Side-chain replacements in an antibody Fv modelled against Brachionus dihydrofolate reductase

The target was dihydrofolate reductase from Brachionus, possibly a single domain of the protein: MSDVKLNAIAAMCDQNKGIGIKNQLPWSISEDAEYFLKVVKTTANKSKINAVIIGTNTWKSIPVQERPISPCLNVIISSKETNESLEYSQSADPKKILISRSINEAMIIIREKYSNTVESIYAIGGTRIYKEAMDSKFFNRFYLTRIFGSFNCDTFIEPKNFLDGFKKVDTSNLEKEEKMFNVTLNMLKSDPITGVSYIFEVYEKI

The starting binder was an antibody Fv of one heavy and one light variable domain: VH: EVQLVQSGAEVKKPGASVKVSCKASGYEFDLYFTYWVRQAPGQGLEWIGEIDPSDGKTNFNEKFKSRATLTVDTSTSTAYLELSSLRSEDTAVYYCARYFREYYWGQGTLVTVSS VL: DIQMTQSPSSLSASVGDRVTITCKASQNIGNFLAWFQQKPGKAPKGLIYSTFILQSGVPSRFSGSGSGTDFTLTISSLQPEDFATYYCQQHYSYPSTFGQGTKVEIK

Computed backbone of the complex, before any changes:
């Protein structure tokens, strides 16, 4: 009955497939930060919310007052964390926080218990979560910001040839996303302050 | 370009209330927390609280919780701070800020409370 | 509440000098520390977030380092426009708190 699918969203250094350094982004690009918020927070049906799938290191990289990412259902993938061990905002609705041992378990719970509540699901990192998401039978699309230049990174999307199993979605098939997120996809952009070039792209499995 | 433009200076008597506005432009207002911070003359910065425009939820510094109200009008992309039961020690410049990773600040609003 | 203590309270330096300002938290705050610059009569300006990430438009002579309780802002070659007061801020837990400020004066 539910056909809610798993997506991923990441910003990545195109050269080395890097996504982080010291649990933070290696860059600061305002339009990419806004794009992340638009994708994870925007729903077509305003009575629904999105869900985000988060590893523990990524959870800890978010300031405590921003946990959970509102209004989303936040699903933390961990075999060790409990509701008592997680730190999050004192104003948070604890019903917006789930702990799951795996992405497969999380997808089953969401499709069974949250099918009327959750519209879209986004894996938001880190390396282990992206790999598990891409290997999932529920996986749909990878929303990928390709950032050009050299960046020192200690965290990567793996394997570095992961895109060999994907095709870029043509702009003609992204009209809904462009309108919904109020962005232009598949177009080279430059940050006006830093001059860093980047492209918002969407990928599907071949 | 991210901009936050605040309302003009206010002079108030003790016991009154003040309402400071913060109009945002150059970004999608509903996506970001709006923070409020104040700075008394010659003093450092003091965090008052925050509001999430998407659902109106707030967090306050306990010092202000009983007297401060934070609201938003998403149709005009405007955040408001109302501070009631004003005292002379509430004399300060009041700032709004947009926060997500990077900080962008309003120009400040001087509120003077004089007997 | 988490106390943020800056050192020094003020300093004087010449153009071209390397300037170091420290910020100490009363408890471990991970990486959740930001640095701000404020000139007289102006709003604060964001410099660095998450301890070491340079905000867009901030000159590369600014850098941040540290973790846990001890943090440093460095200006590698002081410029005339860097005359200002600098604040650190933690976003680890409520309420968010600021250091008392460090005034940098240029001779």
């Amino acid at each position: 009955m539910s056909d809610v699918k798993l997506n991923a969203i990441a910003a990545m250094c195109d050269q080395n497939k890097g996504i982080g350094i010291k649990n933070q982004l290696p860059w600061s690009i305002s339009e990419d930060a806004e794009y992340f918020l638009k994708v994870v927070k925007t729903t077509a049906n305003k009575s629904k919310i999105n869900a985000v799938i988060i590893g523990t290191n990524t959870w800890k990289s978010i300031p405590v007052q921003e946990r959970p990412i509102s209004p989303c259902l936040n699903v933390i993938i961990s075999s060790k964390e409990t509701n008592e061990s997680l730190e999050y905002s004192q104003s948070a609705d604890p019903k917006k926080i789930l702990i799951s041992r795996s992405i497969n378990e999380a997808m089953i719970i969401i499709r069974e218990k949250y099918s009327n509540t959750v519209e879209s699901i986004y894996a938001i990192g880190g390396t282990r979560i992206y790999k598990e998401a891409m290997d999932s039978k529920f996986f749909n699309r990878f929303y990928l910001t390709r950032i050009f230049g050299s960046f020192n990174c200690d965290t990567f999307i793996e394997p570095k040839n992961f895109l060999d199993g994907f095709k870029k979605v043509d702009t003609s098939n992204l009209e809904k996303e462009e309108k919904m997120f109020n962005v232009t996809l598949n177009m080279l952009k430059s940050d006006p302050i830093t001059g860093v070039s980047y492209i918002f792209e969407v990928y599907e499995k071949i | 370009e991210v901009q936050l433009v605040q309302s003009g200076a206010e002079v108030k008597k003790p016991g009154a209330s003040v309402k400071v506005s913060c109009k945002a432009s150059g970004y999608e207002f509903d996506l970001y927390f709006t923070y409020w911070v104040r700075q008394a003359p010659g003093q450092g910065l003091e965090w008052i609280g925050e509001i999430d425009p998407s659902d109106g939820k707030t967090n306050f510094n306990e010092k202000f919780k009983s007297r401060a109200t934070l609201t938003v009008d998403t149709s005009t992309s405007t955040a408001y701070l109302e501070l009631s039961s004003l005292r002379s020690e509430d004399t300060a410049v009041y700032y709004c800020a947009r926060y997500f990773r990077e900080y962008y600040w309003g120009q400040g609003t001087l509120v003077t409370v004089s007997s | 509440d988490i106390q943020m203590t800056q050192s020094p309270s003020s300093l004087s330096a010449s153009v071209g000098d390397r300037v170091t300002i420290t910020c100490k938290a009363s408890q471990n705050i991970g990486n959740f520390l930001a640095w701000f610059q404020q000139k007289p009569g102006k709003a604060p300006k964001g410099l660095i977030y998450s301890t070491f990430i340079l905000q867009s438009g901030v000159p590369s002579r600014f850098s941040g380092s540290g973790s846990g309780t001890d943090f440093t802002l460095t200006i590698s070659s002081l410029q005339p426009e860097d005359f200002a007061t600098y604040y650190c801020q933690q976003h680890y837990s409520y309420p968010s708190t600021f250091g008392q400020g460090t005034k940098v004066e240029i001779k």

Residues are numbered sequentially along each chain, without an antibody numbering scheme. No experiments were involved, and all structures and effects on binding are computed predictions.

The site spanned two helical regions of the target and their neighbouring loops. The heavy chain covered the helix from Ser30 to Lys41 and reached target Gln65, Glu66, Ser70 and Ser91. The light chain lay against the target stretches from Ile21 to Ser28, Ser61 to Gln65 and Glu87 to Gln90. Each candidate was built on the current lead, initially the starting Fv, and compared with it.

1. Heavy Asp55Ser replaced a CDR-H2 aspartate that hydrogen-bonded to target Ser70. The change was predicted to destabilize the complex severely and was set aside. No reliable binding geometry emerged. Serine is shorter and uncharged, and may have been a poor substitute for a carboxylate accepting a bond from the target hydroxyl.

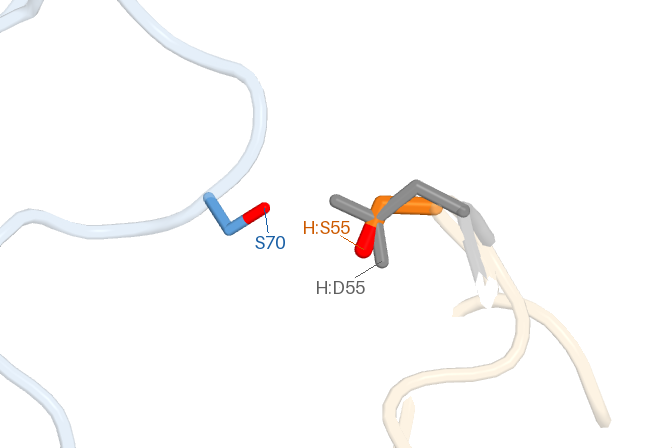
Heavy Asp55Ser beside target Ser70, with the old side chain in gray, the new one in orange and target residues in blue. Only one of the repeated predictions is pictured each time, with dashes for its possible hydrogen bonds; the description keeps to bonds found in a majority of the models.

2. Heavy Tyr32His/light Leu54Gln altered CDR-H1 and CDR-L2 together. The tyrosine hydrogen-bonded to target Glu34 and lay against Glu34 and Leu37, whereas the leucine only grazed target Ser28. The predicted effect was strongly negative, and the pair was discarded. The Fv could not be placed with confidence. Histidine may have lacked the reach of tyrosine, although the two replacements were not separated.

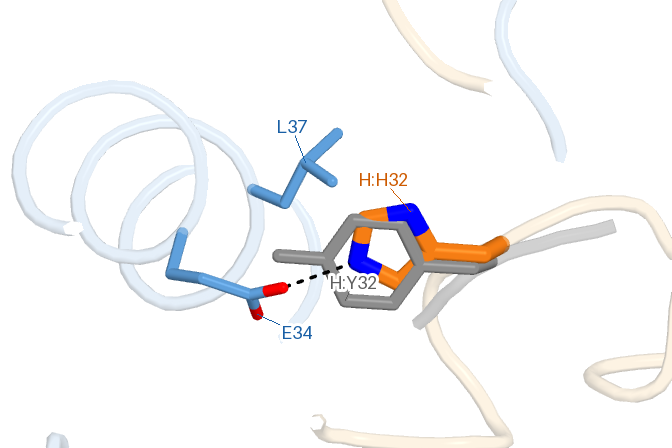
Heavy Tyr32His with target Glu34 and Leu37.

3. Light Asn31Ile exchanged a CDR-L1 amide that hydrogen-bonded to the backbone of target Lys22. This candidate was predicted to stabilize the complex greatly and became the current lead. The isoleucine rested against target Gln24. Elsewhere, heavy Glu28 traded a close approach of like charges with target Glu34 for a backbone hydrogen bond, and light Tyr94 lost contact with target Gln90. The asparagine's bond was evidently dispensable, and perhaps had not repaid the cost of stripping water from a polar group.

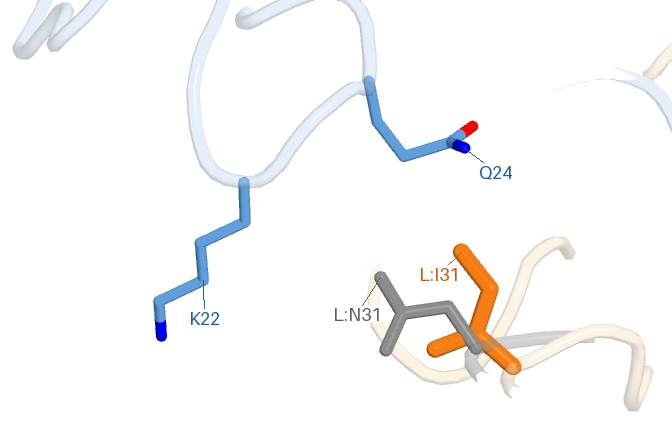
Light Asn31Ile with target Lys22 and Gln24.

4. In heavy Tyr103Phe/light Tyr92Arg, the CDR-H3 tyrosine had no persistent target contact, while the CDR-L3 tyrosine touched target Val64 and hydrogen-bonded to Glu87. The predicted effect was positive, and both replacements entered the current lead. Heavy Phe103 remained out of contact, but light Arg92 kept the Val64 contact and formed a salt bridge with Glu87. Heavy Lys57 gained contact with target Ser91, and heavy Asn59 and light Tyr94 with Gln90. Hydrogen bonds from heavy Asp52 to target Ser70 and from light Tyr94 to the target Gln65 backbone disappeared. Charge pairing was a plausible explanation, but neither replacement was tested alone.

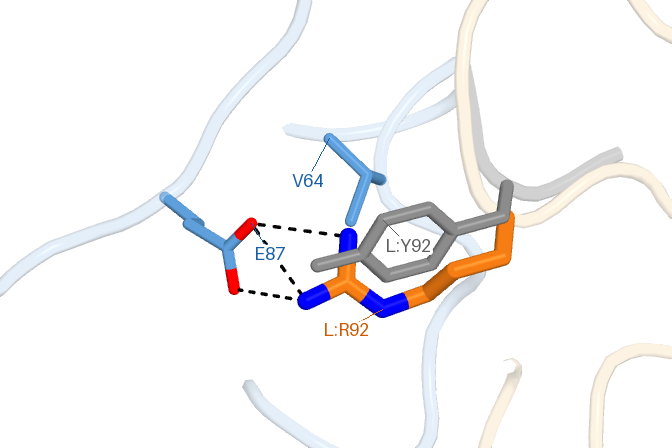
Light Tyr92Arg with target Val64 and Glu87.

5. Light Phe52Asp concerned a CDR-L2 ring lying against target Lys22 and Gln24. A large destabilization was predicted, so the phenylalanine stayed. The aspartate hydrogen-bonded to Gln24 but formed no salt bridge with Lys22, and heavy Glu28 again approached the like charge of target Glu34. A single polar bond probably could not replace a broad surface covering the aliphatic parts of these long side chains.

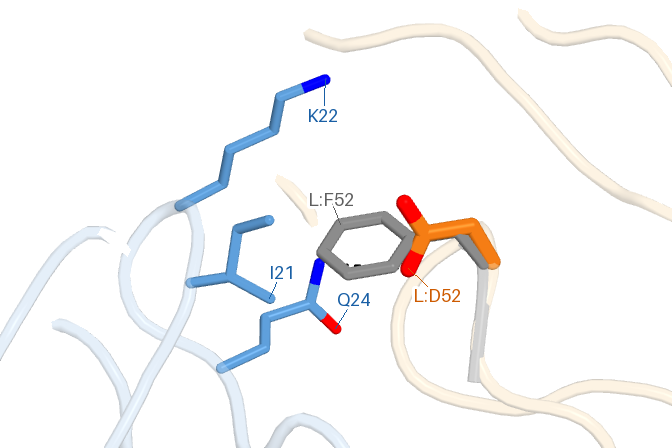
Light Phe52Asp with target Ile21, Lys22 and Gln24.

6. Light Ile31Gly removed the side chain resting on target Gln24. The predicted effect was essentially neutral, and isoleucine was retained. Glycine made no lasting contact, and the like-charge approach between heavy Glu28 and target Glu34 returned. The gain in candidate 3 therefore seemed to owe more to removing asparagine than to isoleucine packing or relief of that repulsion.

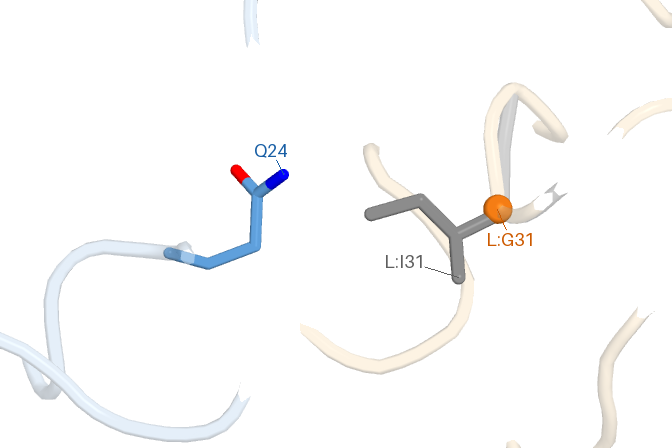
Light Ile31Gly beside target Gln24.

7. Heavy Phe100Trp enlarged the CDR-H3 ring seated on target Ala33, Phe36 and Leu37. It was predicted to destabilize the complex markedly and was not adopted. Tryptophan still touched Phe36 and Leu37 but lost Ala33, while heavy Leu31 gained contact with target Glu34. This hydrophobic patch apparently accommodated a phenyl ring better than the bulkier indole.

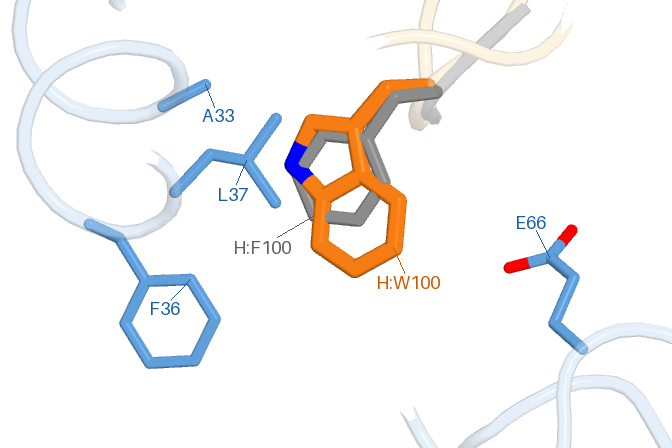
Heavy Phe100Trp with target Ala33, Phe36, Leu37 and Glu66.

8. Heavy Arg101Phe replaced the next CDR-H3 residue, which only brushed target Leu25, Ala33 and Phe36. The predicted effect was strongly negative, leaving the current lead unchanged. No dependable model of the complex resulted. Such faint contacts did not explain the loss, though the arginine may have supported the loop's shape or offset nearby negative charge.

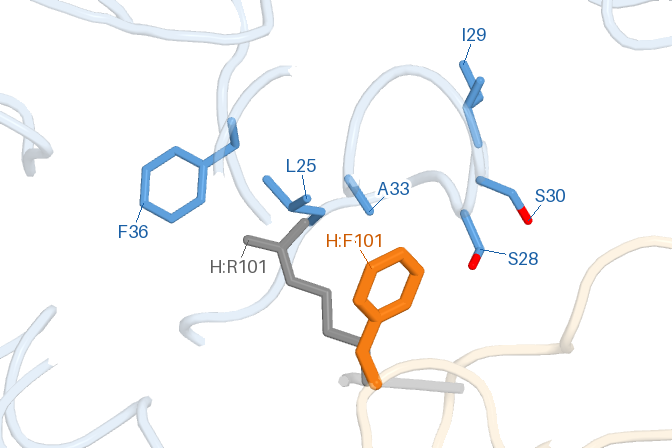
Heavy Arg101Phe laid onto the earlier design's pose, with target Leu25, Ser28, Ile29, Ser30, Ala33 and Phe36.

9. Heavy Tyr32Gly deleted the ring that lay against target Glu34 and Leu37, together with the hydroxyl bonded to Glu34. Severe destabilization was predicted, and tyrosine was kept. The placement of the Fv became uncertain. Consistent with candidate 2, the position appeared to need both the bulk and the hydrogen-bonding reach of tyrosine, although glycine could also have loosened the loop.

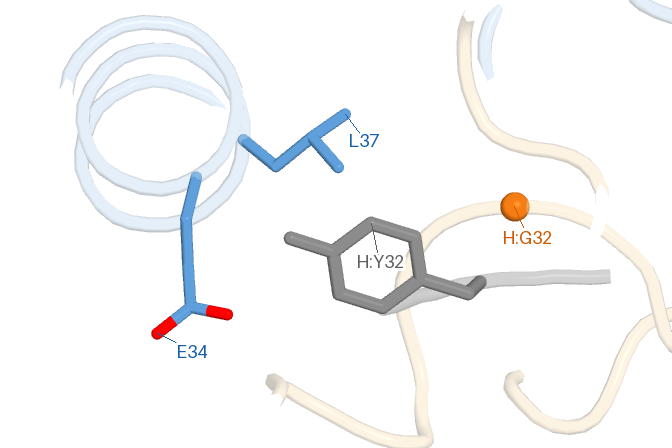
Heavy Tyr32Gly superposed on the earlier design's pose, with target Glu34 and Leu37.

10. Light Tyr94Leu changed a CDR-L3 residue touching target Gln65, Ser89 and Gln90. The predicted stability was about the same, and the candidate was not carried forward. Leucine contacted only Gln65, while heavy Lys57 and Asn59 lost their packing against target Ser91 and Gln90, respectively. These contacts with the Ser89 to Ser91 loop presumably contributed little.

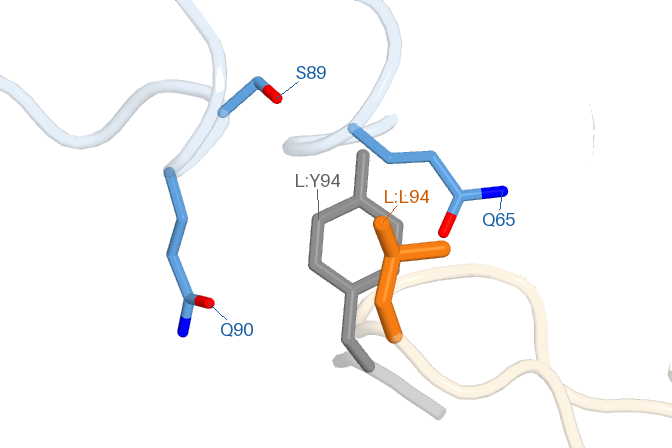
Light Tyr94Leu with target Gln65, Ser89 and Gln90.

11. Heavy Arg101Gly/light Tyr94Ser shortened both the arginine skimming target Leu25, Ala33 and Phe36 and the tyrosine against target Gln65, Ser89 and Gln90. Together they were predicted to destabilize the complex greatly, and neither was kept. No credible bound arrangement was obtained. Candidate 8 made loss of the arginine a reasonable suspect, but serine might also have sacrificed the Gln65 packing that leucine preserved.

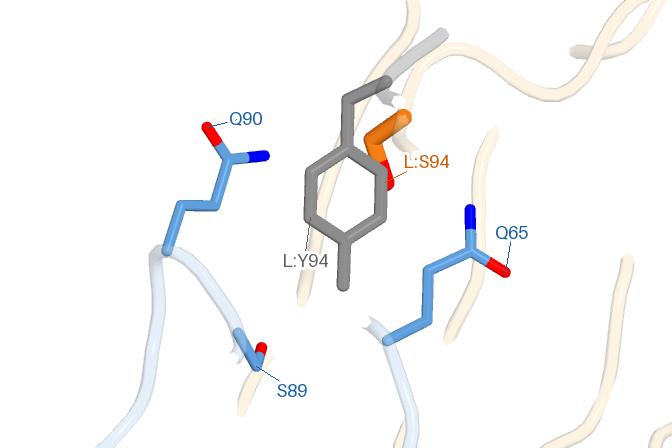
Light Tyr94Ser laid onto the earlier design's pose, with target Gln65, Ser89 and Gln90.

12. Heavy Phe33Tyr/heavy Phe100Met altered a CDR-H1 ring against target Glu66 and the CDR-H3 ring on target Ala33, Phe36 and Leu37. The predicted effect was again strongly negative, so both phenylalanines remained. The binding mode could not be established. Flexible methionine may have fitted the patch poorly, or the added hydroxyl may have crowded its surroundings, and the pair did not distinguish these possibilities.

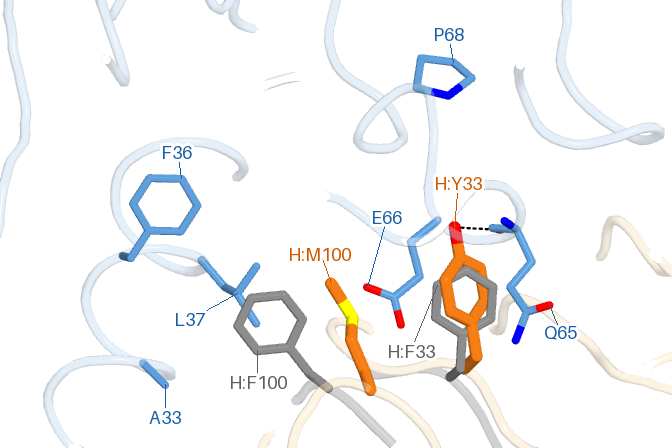
Heavy Phe33Tyr/heavy Phe100Met with target Ala33, Phe36, Leu37, Gln65, Glu66 and Pro68.

13. Heavy Phe33Ile/heavy Asp52Trp replaced the ring against target Glu66 and a CDR-H2 aspartate by then only marginally touching target Ser70. This combination was predicted to destabilize the complex and was dropped. Isoleucine scarcely reached Glu66, whereas tryptophan contacted both Glu66 and Ser70. Light Ser93 gained a backbone hydrogen bond to target Gln65, but heavy Asn59 lost target Gln90 and light Phe52 lost target Gln24. The redistributed bulk may have shifted the Fv, though neither replacement could be held responsible individually.

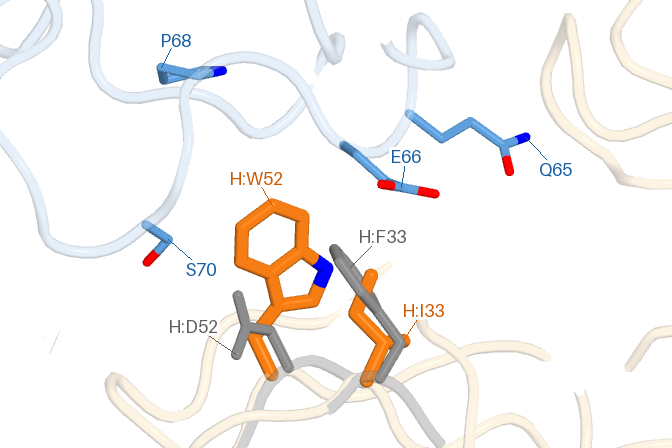
Heavy Phe33Ile/heavy Asp52Trp with target Gln65, Glu66, Pro68 and Ser70.

14. Heavy Pro53Val replaced a CDR-H2 proline with no sustained target contact. It was predicted to stabilize the complex and became the current lead. Valine made no such contact either, but neighbouring heavy Ser54 gained hydrogen bonds to target Lys41 and the Ser70 backbone, and heavy Asp55 now packed against Ser70. Releasing the proline's backbone constraint probably let the loop settle closer to the target.

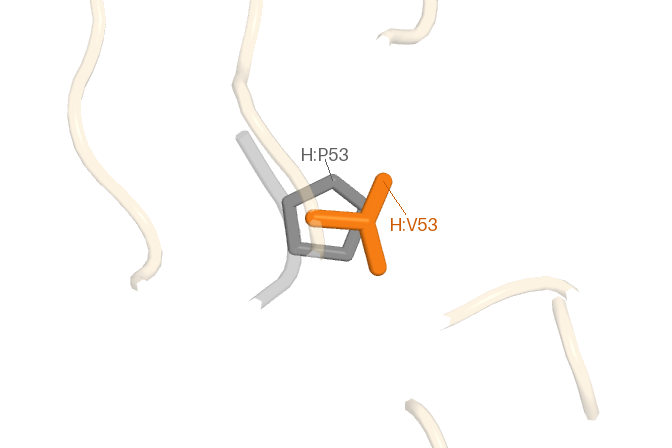
Heavy Pro53Val, with no target residue near enough to be drawn.

The best design overall was candidate 14, carrying heavy Pro53Val/heavy Tyr103Phe/light Asn31Ile/light Tyr92Arg. Its interface was modelled with confidence, and its predicted complex was far more stable than the starting one.

Its sequence was: VH: EVQLVQSGAEVKKPGASVKVSCKASGYEFDLYFTYWVRQAPGQGLEWIGEIDVSDGKTNFNEKFKSRATLTVDTSTSTAYLELSSLRSEDTAVYYCARYFREFYWGQGTLVTVSS VL: DIQMTQSPSSLSASVGDRVTITCKASQNIGIFLAWFQQKPGKAPKGLIYSTFILQSGVPSRFSGSGSGTDFTLTISSLQPEDFATYYCQQHRSYPSTFGQGTKVEIK

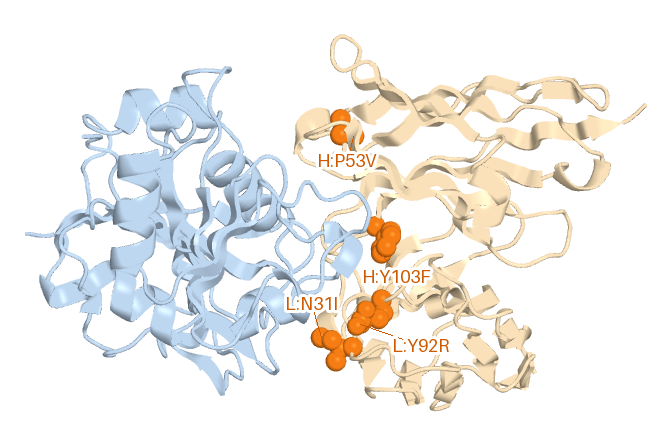
The whole final complex, with the target in pale blue, the binder in pale orange and side chains differing from the start as orange spheres.

Taken together, the predictions favored aromatic rings of the right size at three places: heavy Phe100 on target Ala33, Phe36 and Leu37, heavy Tyr32 donating a hydrogen bond to target Glu34, and light Phe52 over target Lys22 and Gln24. Near target Ser70 they favored heavy Asp55, with valine over proline at heavy 53, apparently freeing heavy Ser54 to form hydrogen bonds. Heavy Arg101 was best retained despite its sparse contacts. Light Arg92 opposite target Glu87 was supported only in combination with heavy Phe103. Light 31 accepted isoleucine or glycine in place of asparagine, and light 94 accepted tyrosine or leucine. The predictions argued against enlarging heavy Phe100, shrinking heavy Tyr32 or Asp55, and exchanging the ring at light 52 for a small acidic side chain.